# Fitting an antibody to a cyanobacterial iron-sulfur protein

An arginine on a helix of the target, a (2Fe-2S)-binding protein from unclassified Synechococcales, meets both chains of the starting antibody Fv. All structures and binding outcomes here are model predictions, not measurements.

Target: MPTIKFVNEDKQVVAADGANLRFKALENGVDIYKLMGKLTNCGGYGQCATCLVEVTEGLENLSPKTAFEERKLKRKPENYRLACQALVNGPVSIKTKPGG

Starting design: VH: QVQLQQSDAELVKPGASVKISCKASGYTFTYNEIHWVKQKPEQGLEWIGYIDPKDGDTKYNEKFKGKATLTADKSSSTAYMQLNSLTSEDSAVYFCKMHPSPYWGQGTTLTVSS VL: DIVMTQSQKFMSTSLGNRVSVTCKASQNVHHAVAWFQQKPGQSPKTLIYSASNRFSGVPDRFTGSGSGTDFTLTINNVQSEDLAEYFCQQDRSDTHTFGGGTKLEIK

A model of the two together, with the target as the first chain:
Amino acid sequence: MPTIKFVNEDKQVVAADGANLRFKALENGVDIYKLMGKLTNCGGYGQCATCLVEVTEGLENLSPKTAFEERKLKRKPENYRLACQALVNGPVSIKTKPGG
Amino acid sequence: QVQLQQSDAELVKPGASVKISCKASGYTFTYNEIHWVKQKPEQGLEWIGYIDPKDGDTKYNEKFKGKATLTADKSSSTAYMQLNSLTSEDSAVYFCKMHPSPYWGQGTTLTVSS
Amino acid sequence: DIVMTQSQKFMSTSLGNRVSVTCKASQNVHHAVAWFQQKPGQSPKTLIYSASNRFSGVPDRFTGSGSGTDFTLTINNVQSEDLAEYFCQQDRSDTHTFGGGTKLEIK
């Protein structure tokens, strides 16, 4: 089963293959949203553009970027993902709130 | 509570135009795209296009270019779809939906009758 | 355009049974498939996103599986309220496309 390392929080989480990165972060008390994202309701199961993370290791172990991610992240480095759009299929290391 | 509330059913004559509204509430309007979908009885669902309310970016299914125009008003959290030069082929139920979030509007029935 | 094919247009089953609705993409869409339920006279309701992730409030008897080109929505322990049409949809590309739908009838 894949292991997710949240670098800044010094936490490791075991996830099922295909697990949603956002859900695993929230289930384990990892605060992935910038302040504005926490103050706004993105409509439930966290399918909003405010869940930006940096993948420091294991980028190839995430599902490919969605078309939505490609549009929203076109000015960001390739290792940036939206946690709500990323499925975990292998070991990965995640830095929350990149740039801040 | 996230909600997309669409305008009421329309009965219009061929050649006219119609503007269907989709008012969003319960979330930050600029955090999701608004997509539009056409459903005719027995013909399934057709994707029309999307608008990103944040910057007005749109993309259309080639089949609907020139037929549909998508706009959004951030101040009222409302997306609009205008359908031009109506024919009986445009009679359908039209849905707005959020993307990537899973919420759909209730649908607006358009009847184009001679 | 990416074509989504649901070869089963109609299915009939009994309460408590297990049924599988299939969907095939004309090219690799990875995990970018959603499943929708539409009951007569209602708007679609999203059941599954990213091939296998259930939305909040969707019973766990609905499961999605597959990746690449072959996808399945499985309904375990079918209930009377599952009378509906089921659609798959890809969002791998900016141009979304839907399967033709599968109508589930419950005896």

HC and LC mark the binder's heavy and light chains, and numbering is sequential along each chain. The arginine is target R71, which forms salt bridges with HC E33 and LC D94 and lies against HC Y50. Each trial makes its replacements in the running best, initially the starting design, and is compared with it.

## The light chain and target L87

Q: Trial 1 makes LC S50L, in CDR-L2. Gain, loss, or wash?

A: A predicted gain. Serine touches only target L87, while leucine packs against both L87 and Q85. The larger nonpolar side chain probably buries more of this patch. This design becomes the running best.

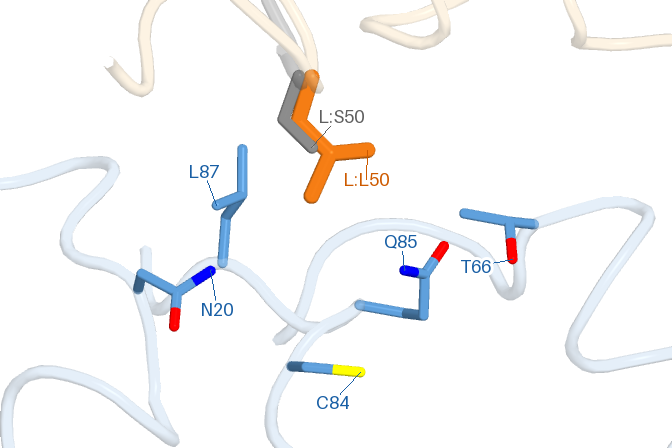
LC S50L near target Q85 and L87, with the old side chain gray, the new one orange and target residues blue. In every panel, a dashed line is a polar contact in that particular model; a bond that most other predictions lack is treated as absent in the text.

Q: How does trial 2, LC H31L + D91W, affect the bound state?

A: It is predicted to be greatly destabilised. In CDR-L1, H31 lies against target S63, P64 and L87; in CDR-L3, D91 grazes target A67. The variant has no reliable pose, so its contacts cannot explain the loss, and either replacement could be responsible. Neither is kept.

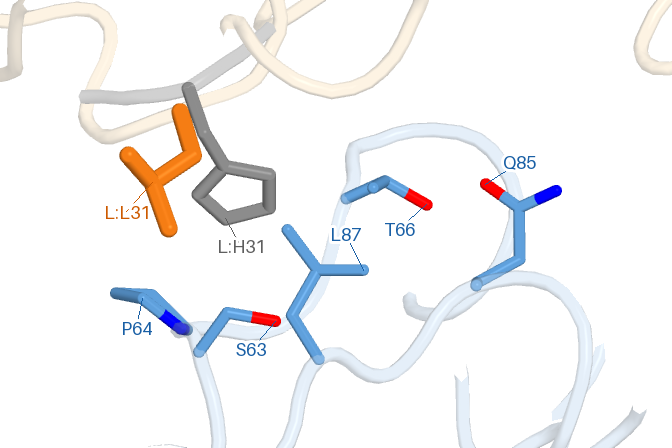
LC H31L near target S63, P64 and L87.

## The loops around target Q47 and F68

Q: What does trial 3, HC Y31F + LC D94E, do to affinity?

A: It leaves predicted affinity about the same. In CDR-H1, phenylalanine keeps tyrosine's contact with target C48 and adds T40. In CDR-L3, glutamate loses aspartate's salt bridge to target R71. Neither the hydroxyl nor that bridge seems essential, though opposing effects could cancel. The running best stands.

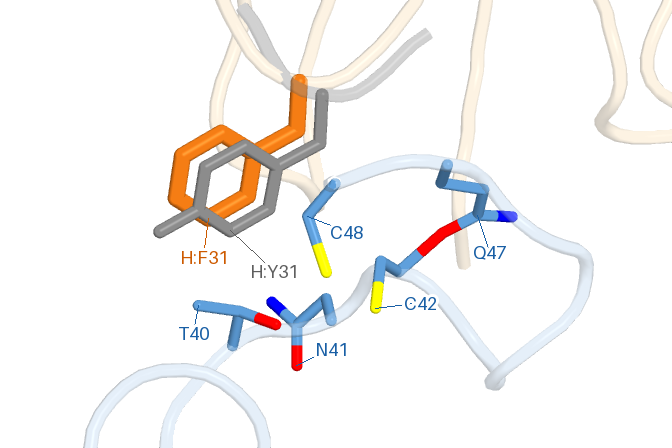
HC Y31F near target T40 and C48.

Q: Is trial 4, HC S101T, likely to make the binder stickier?

A: No, predicted binding hardly changes. This CDR-H3 position trades a hydrogen bond to the target G46 backbone for one to Q47, plus packing against Y45 and Q47. The exchange looks even, and serine stays.

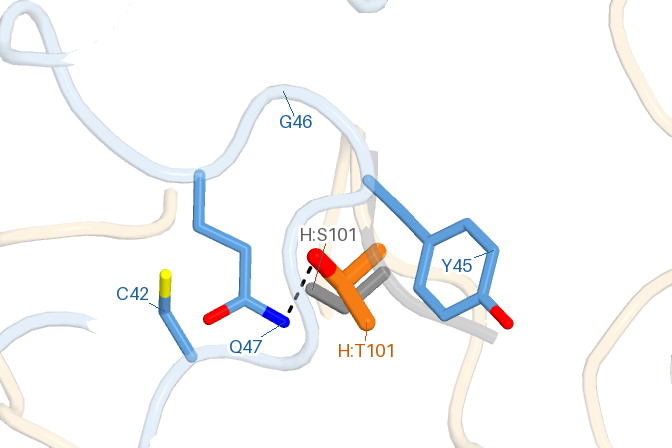
HC S101T near target Y45, G46 and Q47.

Q: What consequence does trial 5, HC H99V + LC H31R, have for binding?

A: Predicted binding becomes weaker. In CDR-H3, valine scarcely reaches target F68, where histidine packs. Arginine keeps target L87 but loses S63 and P64. The LC Y49 contact with target Y45 and the LC D94 bridge to R71 also disappear. Flat rings may fit both positions better, but the effects cannot be separated. The pair is dropped.

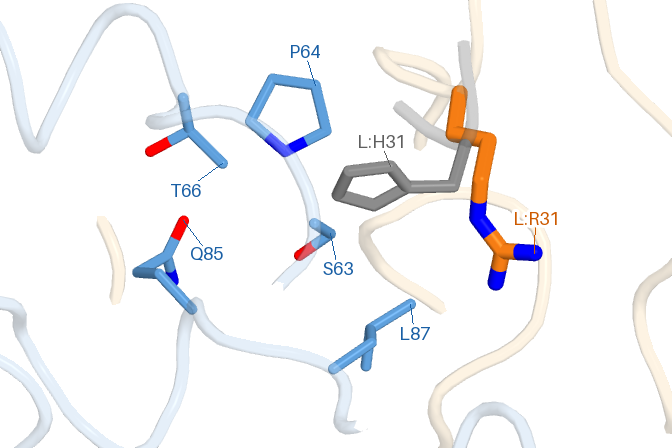
LC H31R near target S63, P64 and L87.

## The heavy chain at the basic helix

Q: A quick check on trial 6, HC E33Q + Y103F: gain, loss, or wash?

A: A predicted wash. In CDR-H1, glutamine still packs against target F68 but gives up glutamate's salt bridges to R71 and K72. In CDR-H3, phenylalanine meets target Y45, where tyrosine has no consistent contact. The charge may be dispensable, or the new packing may compensate. Neither is kept.

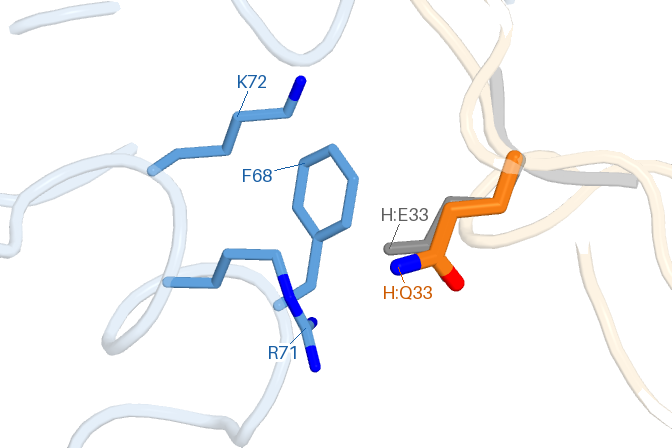
HC E33Q near target F68, R71 and K72.

Q: How would you characterise the bound state after trial 7, HC E33D?

A: Essentially unaltered in the model. The shorter acid loses target K72 but keeps F68 and the bridge to R71, which HC D52 now also engages. Neighbouring acids may be able to share this job. Glutamate stays.

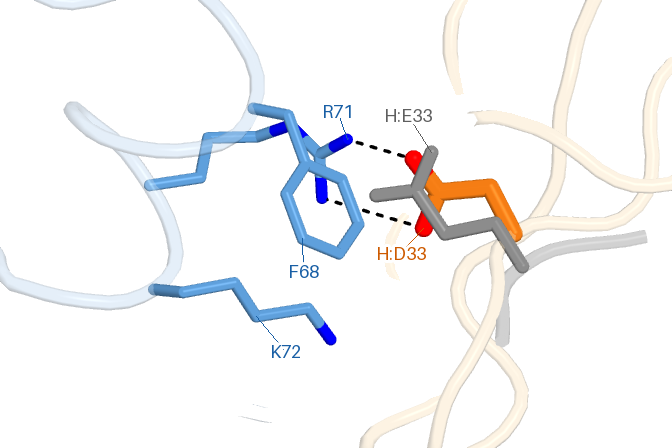
HC E33D near target F68, R71 and K72.

Q: And what does trial 8, HC E33A, do to affinity?

A: It sharply reduces predicted affinity, and no dependable pose emerges. Glutamate, aspartate and glutamine all reach target F68 and can hydrogen-bond, whereas alanine offers only a methyl group. The position therefore seems to need some reach and polarity, perhaps more than charge. Alanine is rejected.

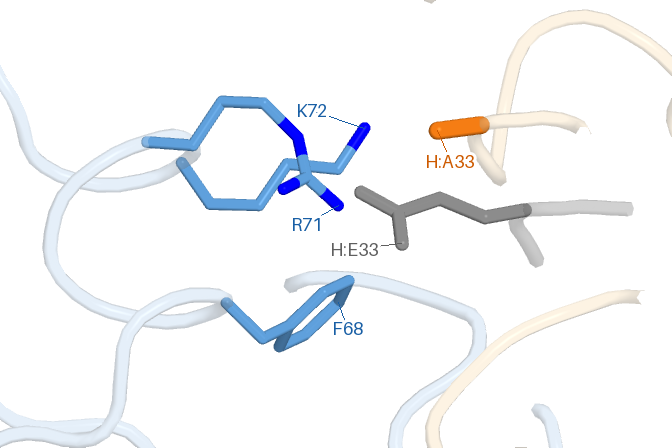
HC E33A near target F68, R71 and K72.

## Target N20, R71 and the Q47 loop

Q: Is trial 9, LC N53S + D94S, likely to make the binder stickier?

A: Yes, it is predicted to be stickier. In CDR-L2, asparagine only brushes target N20 and L87, while serine hydrogen-bonds to N20. At LC 94, serine gives up the bridge to target R71. The new bond is a plausible benefit, but neither replacement is tested alone. Both enter the running best.

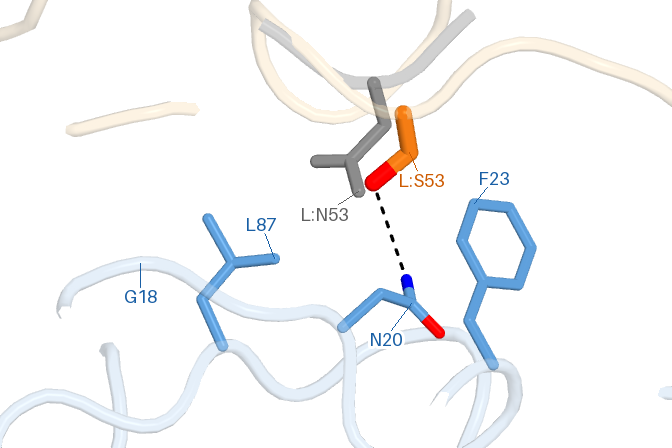
LC N53S near target N20 and L87.

Q: What follows for binding from trial 10, HC Y50E + H99L?

A: Predicted binding weakens. In CDR-H2, glutamate replaces ring packing on target R71 with a salt bridge, and HC K59 ends up near that arginine's like charge. Leucine, like valine earlier, largely loses target F68. The bridge apparently cannot offset these changes, and the pair is dropped.

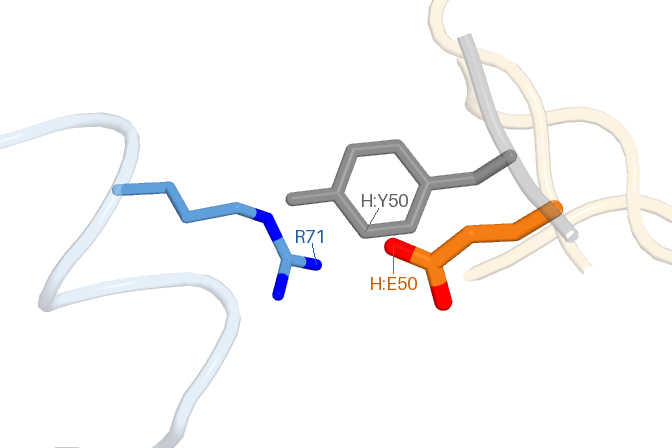
HC Y50E near target R71.

Q: Trial 11 makes HC N32D + S101F. Gain, loss, or wash?

A: The prediction is a wash. In CDR-H1, aspartate hydrogen-bonds to target Q47, where asparagine bonds to the G46 backbone. Phenylalanine leaves target Y45 for L39, C42 and Q47. HC Y27 and T28 also gain Q47, while HC P102, LC F55 and LC S56 lose contacts with Y45. The grip seems to shift without improving, so the running best stands.

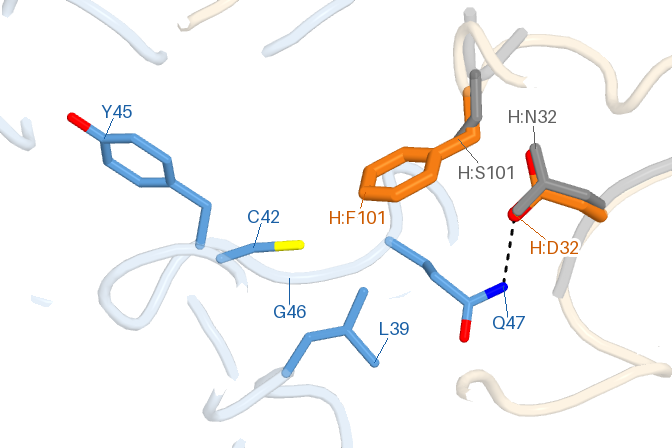
HC N32D + S101F near target L39, C42, Y45, G46 and Q47.

Q: What is the impact of trial 12, LC S53Y, on the bound state?

A: It is strongly destabilised in the model. Tyrosine makes more contacts than serine, bonding to the target backbone at G18 and N20 and packing against N20, F23 and L87, although LC Y49 loses its bond to N20. These contacts do not explain so large a loss; the ring may crowd a spot suited to small residues. Serine stays.

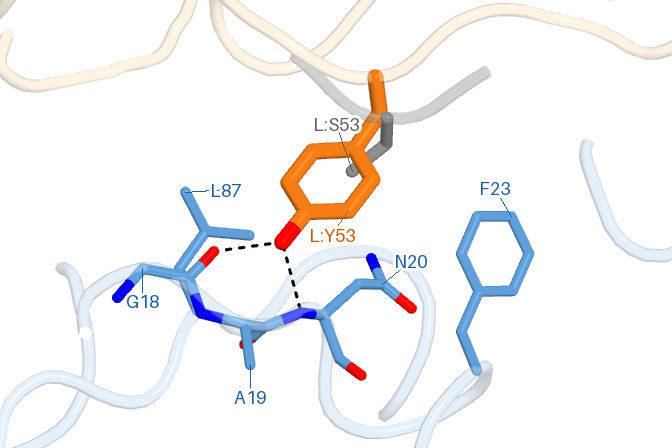
LC S53Y near target G18, N20, F23 and L87.

## Aromatic positions on both chains

Q: What does trial 13, HC N32D + LC H31Y, do to affinity?

A: It raises predicted affinity. Histidine here touches only target L87; tyrosine keeps that, adds S63 and hydrogen-bonds to N89. Aspartate again bonds to target Q47, joined there by HC Y27 and T28, while some Y45 packing is lost. Since N32D brings no net gain with its trial 11 partner, tyrosine may contribute more, but neither is isolated. Both enter the running best.

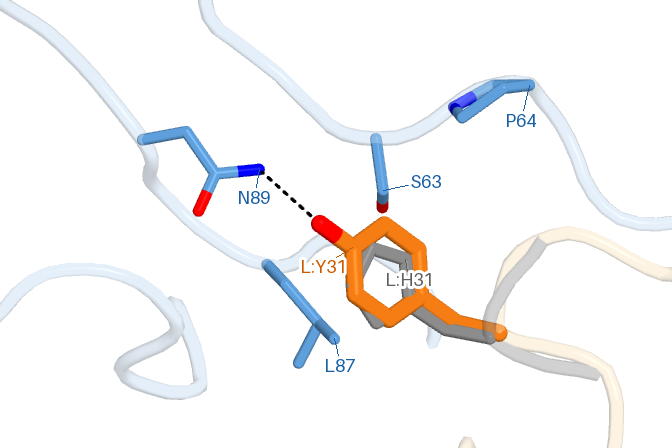
LC H31Y near target S63, L87 and N89.

Q: Is trial 14, HC Y50K + LC Y49L, likely to make the binder stickier?

A: No, it is predicted to be far less sticky. Lysine puts a positive charge beside target R71, where tyrosine packs and hydrogen-bonds, and HC H99 loses target F68. At framework position LC 49, leucine touches target Y45 but cannot make tyrosine's bonds to N20 and the C84 backbone. Repulsion and lost bonds may both contribute. Both tyrosines stay.

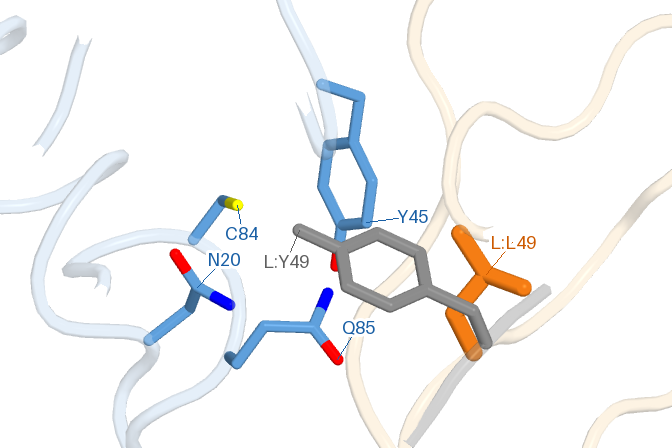
LC Y49L near target N20, Y45 and C84.

Q: What consequence does trial 15, HC Y31F + S101T, have for binding?

A: Little or none is predicted. Phenylalanine keeps target Q47 and T50 and adds M36, while threonine, like serine, only skims the target. LC Y49 loses both hydrogen bonds, which suggests that their loss alone does not explain trial 14. The running best stands.

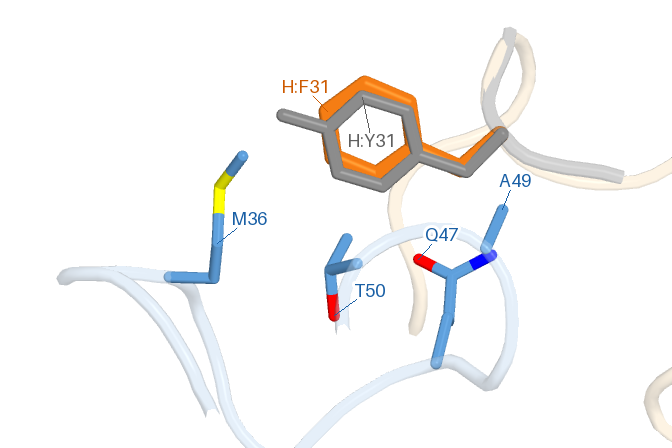
HC Y31F near target M36, Q47 and T50.

## CDR-H2 at target R71 and K72

Q: A quick check on trial 16, HC Y50E + D52Q: gain, loss, or wash?

A: A predicted loss. Glutamate again swaps tyrosine's contacts with target R71 for a salt bridge. Glutamine packs against R71 but turns aspartate's bridge to target K72 into a hydrogen bond. Contacts also shift around target Q47, C48 and T50. Every variant lacking HC Y50 fares worse, suggesting that its ring matters, though each carries a second replacement. The pair is dropped.

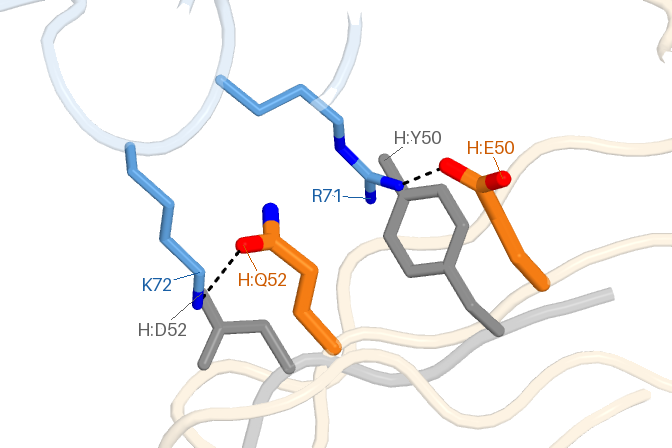
HC Y50E + D52Q near target R71 and K72.

Q: How does trial 17, HC K54E, affect the bound state?

A: It is about unaltered in the model. Lysine has no lasting target contact, whereas glutamate bridges to target K72, and HC D55 gains a bridge to K74. Exposed salt bridges often add little because water competes for the charges, which may apply here. Lysine stays.

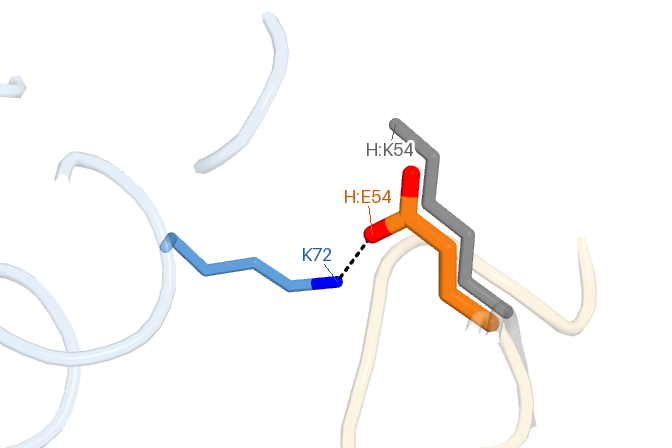
HC K54E near target K72.

## What this target wants

The overall best comes from trial 13 and carries HC N32D and LC H31Y + S50L + N53S + D94S. It is predicted to bind far better than the start, with moderate confidence in the modelled interface.

Final design: VH: QVQLQQSDAELVKPGASVKISCKASGYTFTYDEIHWVKQKPEQGLEWIGYIDPKDGDTKYNEKFKGKATLTADKSSSTAYMQLNSLTSEDSAVYFCKMHPSPYWGQGTTLTVSS VL: DIVMTQSQKFMSTSLGNRVSVTCKASQNVHYAVAWFQQKPGQSPKTLIYLASSRFSGVPDRFTGSGSGTDFTLTINNVQSEDLAEYFCQQDRSSTHTFGGGTKLEIK

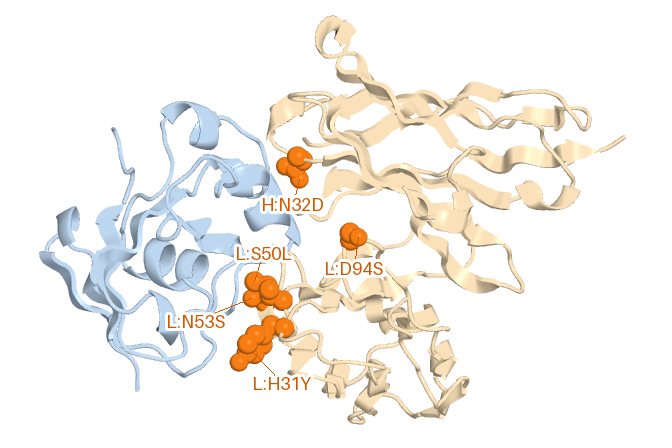
The final complex, with the target pale blue, the binder pale orange and side chains that differ from the start as orange spheres.

Around target L87, the predictions favor nonpolar packing from leucine at LC 50 and, less certainly, a tyrosine at LC 31 that reaches N89. Beside target N20, they favor a small polar residue at LC 53, with LC Y49 retained.

At target F68, R71 and K72, they favor a polar side chain with some reach at HC 33 and, on evidence from paired replacements, keeping HC Y50, D52 and H99. Around target Q47, HC 31 accepts tyrosine or phenylalanine, HC D32 supplies a hydrogen bond, and HC 101 is tolerant.

They disfavor alanine at HC 33 and a bulky ring at LC 53. More tentatively, they disfavor either charge at HC 50, aliphatic residues at HC 99, and LC H31L + D91W. Extra salt bridges alone bring no predicted gain.